# Nanobody substitutions against an Azospirillum XRE family transcription factor

The target was an XRE family transcription factor from Azospirillum.

Target sequence: MTDEDIARQIAEDPDAPPDLSDAPPELVRVIHPPGGVNVRGIRAKLDLTQEEFAGRFGFSVNHLRDWEQGRTQPDASTQILLLVIEREPELVAAVVAQKSVGWSA

Starting nanobody, numbered sequentially along the chain: EVQLVESGGGVVQPGGSLRLSCAASGSSFSDYYLAWYRQAPGKQRELVALIDTDGDTTSADSVKGRFTISRVNAKDTVYLQMNSLRPEDTALYYCYMLRLTDIAAFQYWGQGTLVTVSS

Here is the predicted structure of the unmutated complex.
């Protein structure tokens, strides 16, 4: 699937935000998942266990397990964060570490 | 539309200092996470330093104690003060901005500014 195909698919999503044609290509990401963000897929790309992923990115491991089993879905802002984790995991992990006792622990 | 303009790169001797600047145009600068990344030839891009919306900072272990990120929201500008520079710090340095909303993530990359540390 090309970048053009992805952009078209997002624009045709009934939950998509208004027309993004005025935004530079690298500036906008949109989330409107009919089935939710693929949390297990994102974790698998990073080669982390559920415990490691939850600890590194600041999630409850129980919520993560529920999300991956389909028992619940993350809220909208959490789904956006998960997509940022997929793209820039190092940055999000640094933010989480910053909020814990003792950076570099 | 947000545009990022980096400046401050150049050639410096080992042990020297440089200060990188990244000026943003656009609105809501205070709502962004700001970061500097770098990429050396033949290596993957890596996070160097991060400053969050509250001003809390994090640096990569390789630059801790030597590099300091800061922000001046009134000037829409993020800085990277680089001290005690080493040849391994030679890289193209990129400014990065991230804003999260309920429905989108907005990320912006600068063009990069080259830092060369050589004798």
């Amino acid at each position: 699937m090309t970048d053009e195909d992805i952009a078209r698919q997002i624009a045709e999503d009934p939950d998509a935000p208004p027309d993004l044609s005025d935004a530079p290509p690298e500036l906008v990401r949109v989330i409107h998942p009919p089935g939710g963000v693929n949390v297990r897929g994102i974790r698998a790309k990073l080669d982390l266990t559920q415990e490691e992923f939850a600890g590194r990115f600041g999630f409850s491991v129980n919520h993560l397990r529920d999300w991956e089993q389909g028992r619940t879905q993350p809220d909208a802002s959490t789904q956006i964060l998960l997509l940022v984790i997929e793209r820039e995991p190092e940055l999000v992990a640094a933010v989480v570490a910053q909020k814990s006792v003792g950076w570099s622990a | 539309e947000v545009q990022l303009v980096e400046s401050g790169g150049g050639v410096v001797q080992p042990g020297g200092s440089l200060r990188l600047s990244c000026a943003a145009s656009g609105s809501s600068f205070s709502d962004y996470y700001l970061a500097w990344y770098r990429q050396a030839p033949g290596k993957q891009r890596e996070l160097v330093a991060l400053i969050d919306t509250d001003g809390d900072t994090t640096s990569a272990d390789s630059v801790k104690g030597r590099f300091t990120i800061s922000r001046v929201n009134a000037k829409d500008t993020v800085y990277l003060q680089m001290n005690s520079l080493r040849p391994e710090d030679t890289a193209l340095y990129y400014c990065y901005m991230l804003r999260l909303t309920d429905i989108a993530a907005f990320q912006y990359w600068g063009q990069g500014t080259l830092v060369t540390v050589s004798s």

Every structure and binding outcome described here came from prediction, and none was measured.

## CDR2 and CDR3

The first variant, D52L in the nanobody's CDR2, came out behind the starting design in the prediction. It exchanged a carboxylate for a hydrophobic side chain of similar size. Neither molecule could be placed reliably on the target, so no contact explained the loss, and the starting design remained the baseline.

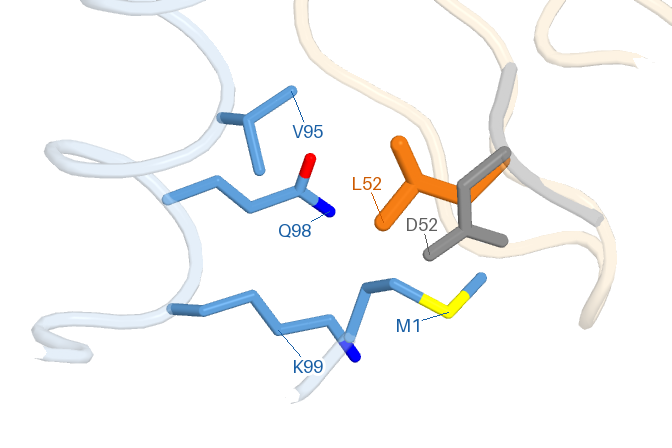
D52L near target Met1, Val95, Gln98 and Lys99, with the old binder laid onto the new pose, the old side chain gray, the new one orange and target residues blue. Here and below, any dashes link polar atoms that lie close in one sampled model; a bond that most other predictions lack is treated as absent in the text.

L100E, which put a negative charge in place of a CDR3 leucine, was also predicted to be harmful. The binding mode stayed uncertain, leaving no basis for blaming either the lost hydrocarbon or the new charge.

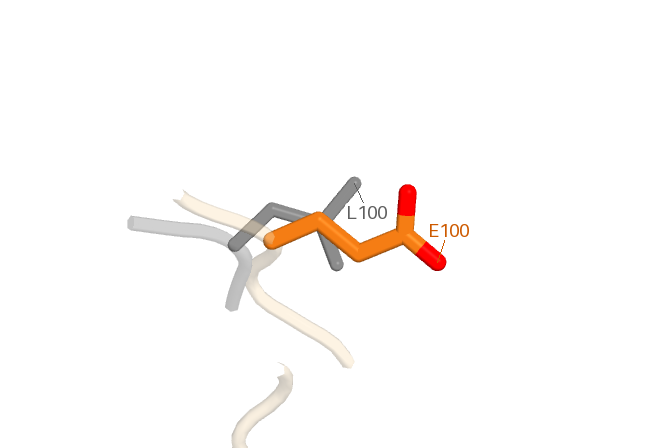
L100E, with the old binder laid onto the new pose and no target residue near enough to draw.

Shortening a CDR3 amide by one methylene, Q107N, made essentially no difference to the prediction. The chemistry was nearly unchanged, the complex was still poorly defined, and the substitution was not kept.

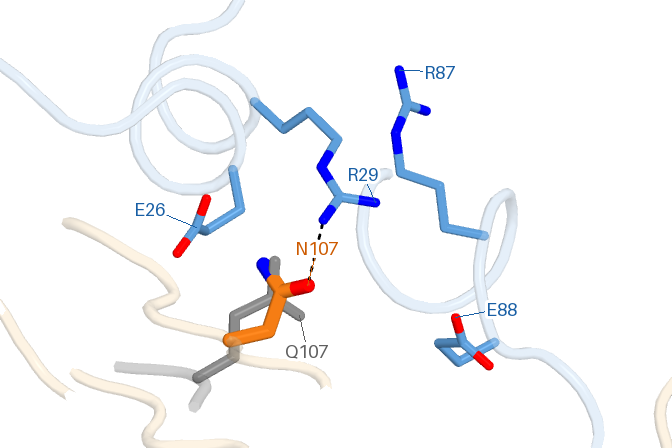
Q107N with target Glu26, Arg29, Arg87 and Glu88.

L98Y gave a predicted loss. It brought a bulkier, hydroxyl-bearing ring into the early part of CDR3, but without a dependable placement the cause could not be traced.

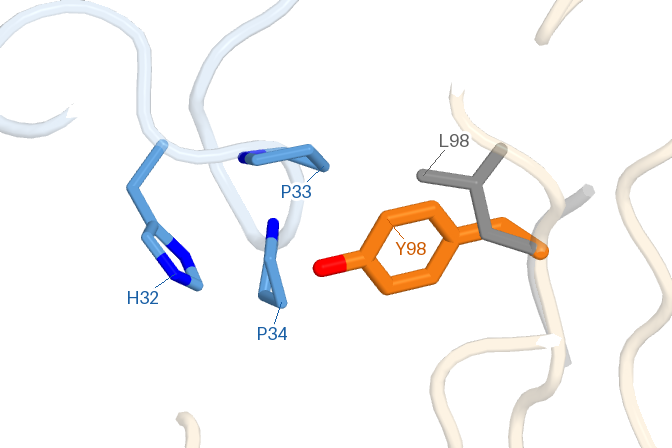
L98Y near target His32, Pro33 and Pro34, with the old binder superposed on the new pose.

At the base of CDR3, Y96W likewise fell behind the baseline in the prediction. Tryptophan enlarged the ring system and removed the hydroxyl, and the nanobody still found no settled position.

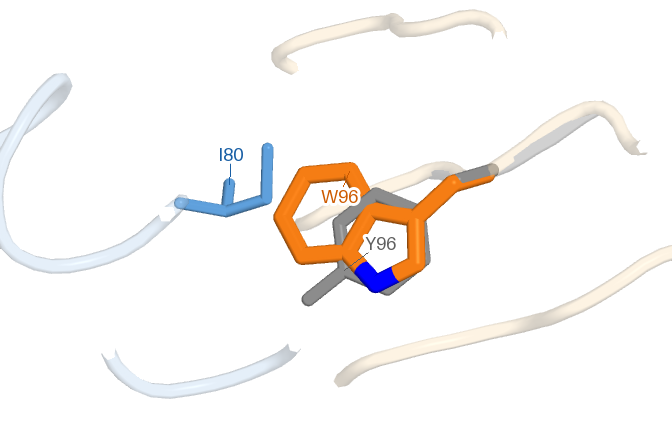
Y96W near target Ile80, with the old binder superposed on the new pose.

F106N, trading a CDR3 aromatic ring for a small polar amide, was predicted to be harmful too. Again there were no trustworthy contacts to compare, and the starting sequence stayed the baseline.

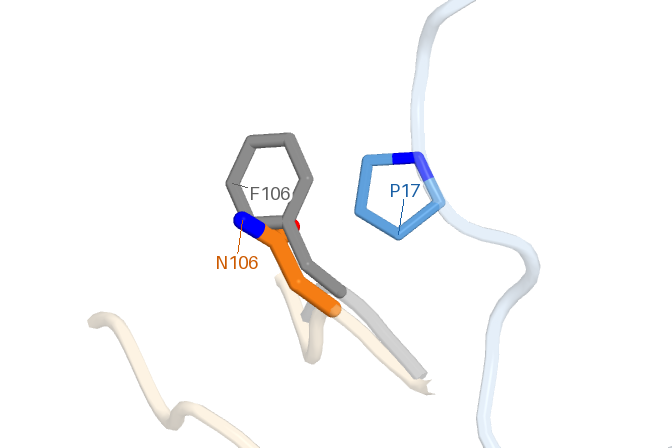
F106N near target Pro17, with the old binder overlaid on the new pose.

## The middle and far side of CDR3

I103D produced a large predicted gain and became the baseline. Where the isoleucine version had no reliable placement, Asp103 lay in glancing contact with target Arg29, Val30 and Ile80. A carboxylate may have suited a partly exposed site near an arginine better than a hydrophobe did, although such light contacts hardly accounted for the size of the gain.

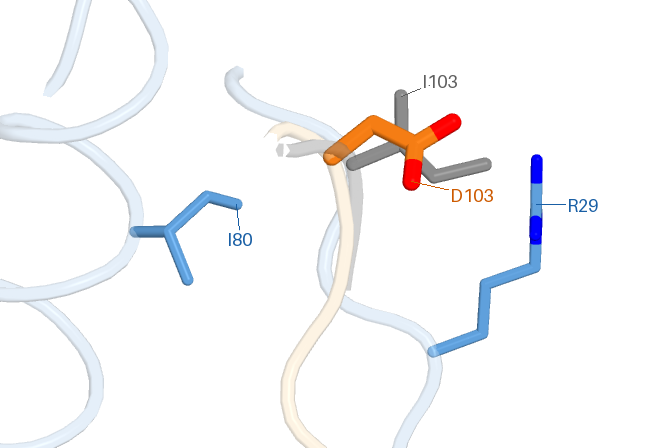
I103D near target Arg29 and Ile80, with the old binder overlaid on the new pose.

On that background, Q107I came out far ahead in the prediction and was carried forward. Gln107 had rested against target Val28, whereas Ile107 made a main-chain hydrogen bond to the backbone of target Arg29. Nanobody Trp109 now lay against target Leu27 and paired with its backbone, and nanobody Asp103 gained a backbone hydrogen bond to target His32.

The pattern suggested that CDR3 had aligned along the target's strand, Val28 to Ile31. An isoleucine side chain cannot make these bonds, but β-branched residues favor an extended backbone, which plausibly helped the pairing.

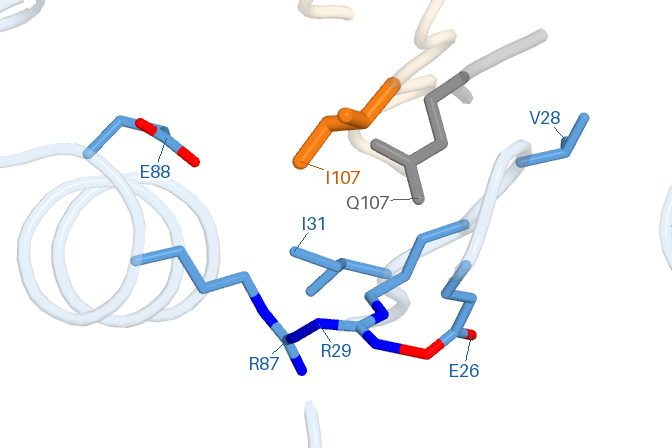
Q107I with target Glu26, Val28, Arg29, Ile31, Arg87 and Glu88.

D103L was predicted to be very harmful. The backbone hydrogen bond to target His32 disappeared, the nanobody shifted, and leucine only grazed target Val30 and Ile80. Both aliphatic residues seen at this position had now fared much worse than aspartate, suggesting that a short, polar or acidic side chain better supported the loop's conformation.

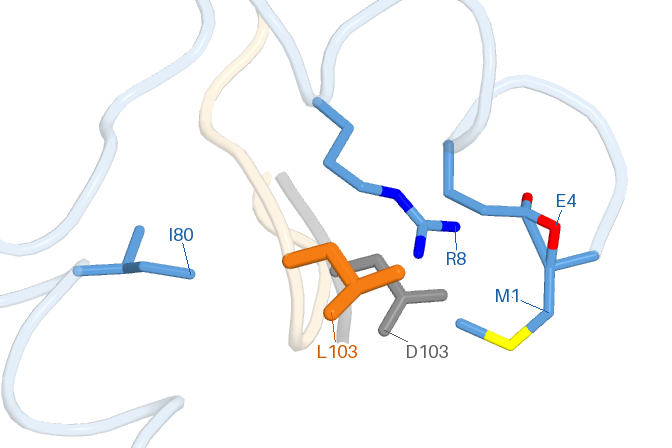
D103L near target Met1, Glu4, Arg8 and Ile80, with the old binder laid onto the new pose.

## Loops facing the target's helices

In CDR1, Y33A brought a large predicted loss. Tyr33 had leaned on Val95 in a target helix, and with only a methyl group left, the complex could no longer be modelled with confidence. The ring probably supplied hydrophobic contact that helped fix the nanobody's orientation.

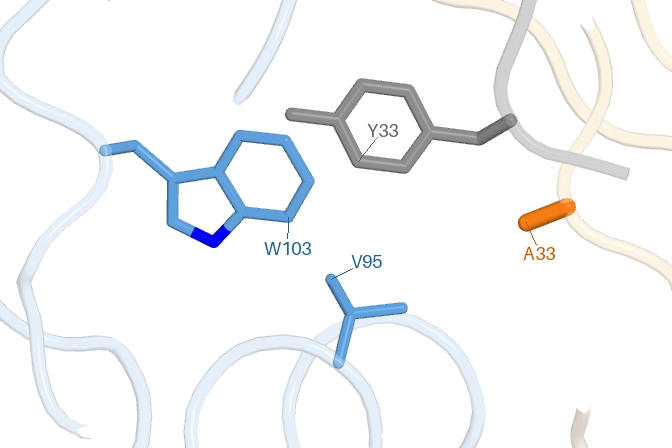
Y33A with target Val95 and Trp103.

The CDR3 substitution D102H was predicted to be harmless, finishing about level with the baseline, and was not adopted. Aspartate and histidine both merely brushed target Ala76, Ser77 and Ile80, consistent with a peripheral position. The pose moved and nanobody Asp56 picked up a salt bridge to target Lys99, without any net benefit.

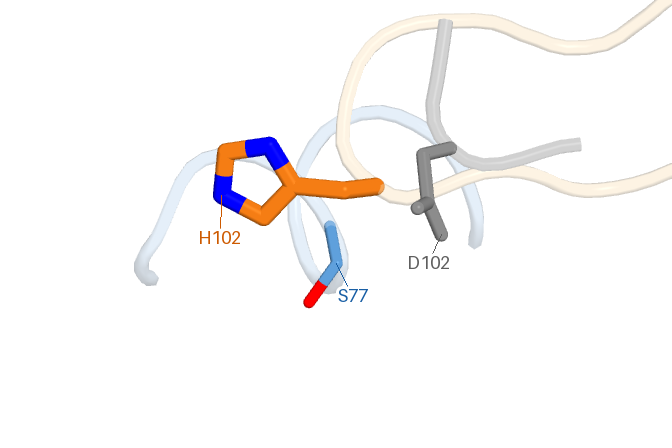
D102H beside target Ser77.

Back in CDR2, D52M gave a predicted gain and joined I103D and Q107I in the baseline. Asp52 had formed a salt bridge with target Lys99; methionine instead lay across target Val95, Gln98 and Lys99, while nanobody Asp56 took over the bridge. Nanobody Gln111 also came against target Leu27. In exchange, the nanobody gave up the contacts of Leu50 with target Val95 and Thr58 with target Ala94, along with a backbone hydrogen bond between Asp56 and target Gln98.

Flexible methionine may have covered the nonpolar parts of this helix while a neighbor satisfied the charge. Hydrophobicity alone was not a safe explanation, since D52L had been harmful, albeit in a nanobody with no defined binding mode.

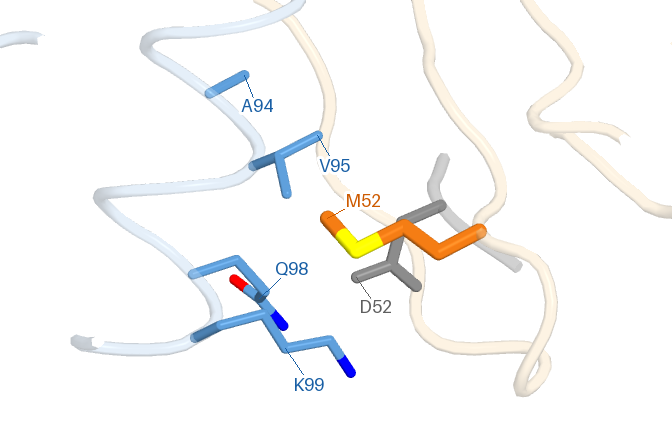
D52M with target Ala94, Val95, Gln98 and Lys99.

D56H, also in CDR2, came out behind this new baseline in the prediction. The salt bridge from Asp56 to target Lys99 was lost, and histidine found no lasting partner. The nanobody also moved, and its Ala105 lost its packing against target Ile31. A mostly neutral imidazole was presumably a poor substitute for a carboxylate opposite lysine.

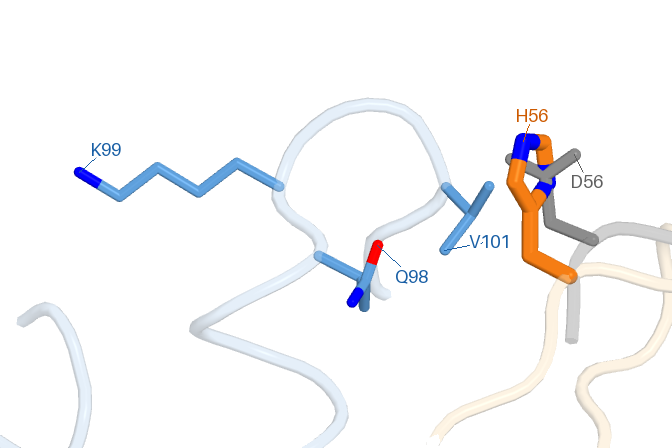
D56H with target Gln98, Lys99 and Val101.

## CDR3 along the target's strand

A105L led to a large predicted loss. Ala105 had both nestled against target Ile31 and hydrogen-bonded to it, backbone to backbone. Leucine instead reached target Ile80 and Val84 in a shifted pose, and nanobody Leu98 gained contact with target Leu91.

Meanwhile, nanobody Asp103 and Ile107 lost their backbone hydrogen bonds to target His32 and Arg29, respectively, and nanobody Phe106 came away from target Val30. The larger side chain apparently pulled the loop off the strand, a cost that the new hydrophobic contacts did not repay.

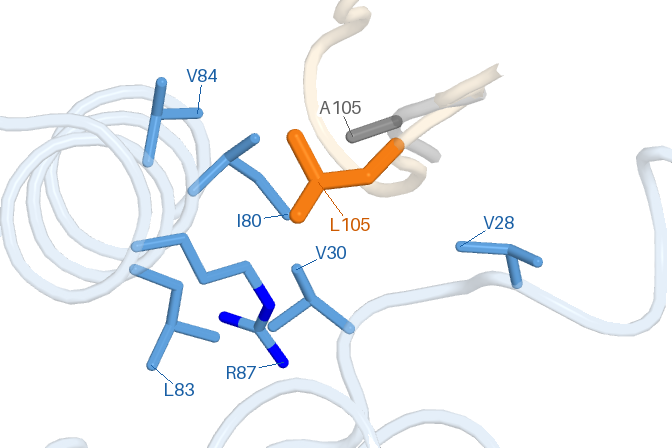
A105L among target Val28, Val30, Ile80, Leu83, Val84 and Arg87, with the old binder laid onto the new pose.

Y108S was predicted to be harmful. Tyrosine had covered target Val28, whereas serine hydrogen-bonded to the backbone of target Glu26 and sat against target Leu27. In the altered pose, nanobody Arg45 gained a hydrogen bond to the backbone of target Arg87, and nanobody Tyr96 gained one to target Glu88.

However, nanobody Ala105 left target Ile31 to pair with the backbone of Val30, and the bond from nanobody Asp103 to target His32 was lost. The ring may have helped hold the strands in register, which seemed to matter more than the added polar contacts.

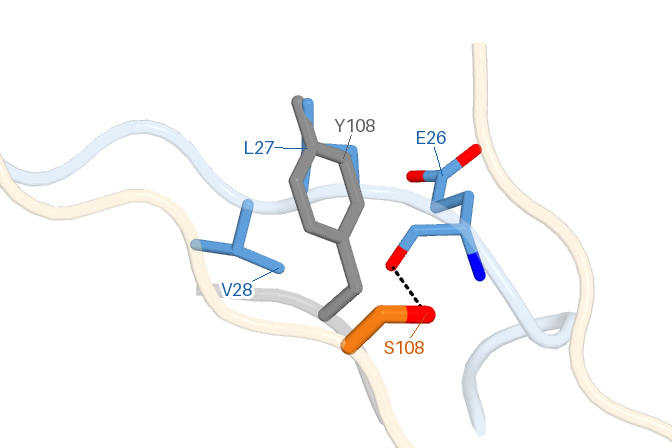
Y108S with target Glu26, Leu27 and Val28.

With I107H, the variant fell far behind in the prediction. Histidine settled against target Val28, much as the original glutamine had, and no longer paired with the backbone of target Arg29. Downstream, target Leu27 lost its backbone hydrogen bond to nanobody Trp109 and its packing with both Trp109 and Gln111. This fitted the idea that isoleucine kept the segment extended.

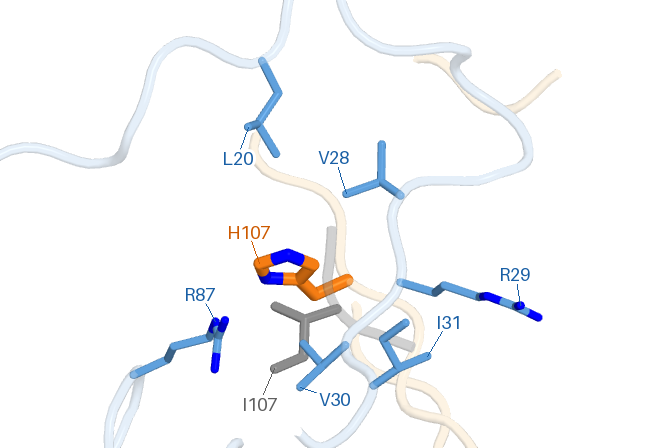
I107H with target Leu20, Val28, Arg29, Val30, Ile31 and Arg87.

I107K was also a large predicted loss. In place of the backbone pairing with target Arg29, there was no credible docked arrangement at all. Lysine lacks β-branching, and its charge may have been unwelcome near target Arg29 and Arg87, though no reliable contacts were available to support that reading.

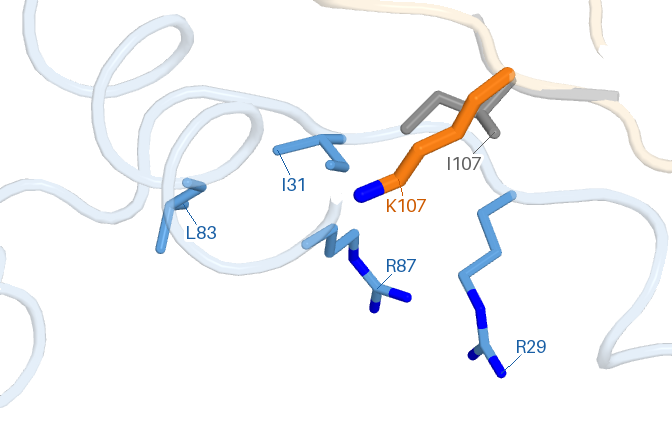
I107K laid onto the earlier design's pose, with target Arg29, Ile31, Leu83 and Arg87.

## The whole interface

The best design overall carried D52M, I103D and Q107I. It came out far ahead of the starting nanobody in the prediction, with a confidently modelled interface.

Final sequence: EVQLVESGGGVVQPGGSLRLSCAASGSSFSDYYLAWYRQAPGKQRELVALIMTDGDTTSADSVKGRFTISRVNAKDTVYLQMNSLRPEDTALYYCYMLRLTDDAAFIYWGQGTLVTVSS

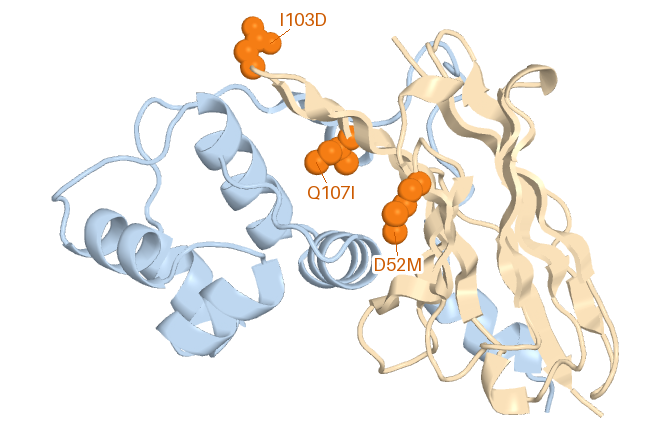
The final complex, with the target pale blue, the nanobody pale orange and the side chains that differ from the start as orange spheres.

Above all, the predictions favored a binder that ran alongside the target's strand. Nanobody Ala105, Ile107 and Trp109 paired with the backbones of target Ile31, Arg29 and Leu27, while nanobody Phe106 and Tyr108 covered target Val30 and Val28. The preferred side chains were aspartate at 103, beside target His32, a small residue at 105, a β-branched hydrophobe at 107 and an aromatic ring at 108.

Against the helices, the predictions favored hydrophobic cover bordered by complementary charge. Nanobody Tyr33 met target Val95 and Trp103, flexible Met52 lay over target Val95, Gln98 and Lys99, and nanobody Asp54 and Asp56 both formed salt bridges with that lysine. Nanobody Leu50, Tyr96, Leu98 and Leu100 extended the cover across target Val84, Leu91 and Trp103. Framework Tyr37 and Arg45 engaged target Glu88, and Leu47 met target Glu90, although these framework positions were never varied.

The changes to avoid in the binder, as far as the predictions went, were an aliphatic residue at 103, extra bulk at 105, histidine or lysine at 107, removal of the rings at 33 or 108, and loss of the acid at 56. Position 102 tolerated histidine, but new contacts made at the expense of the strand pairing did not improve predicted binding.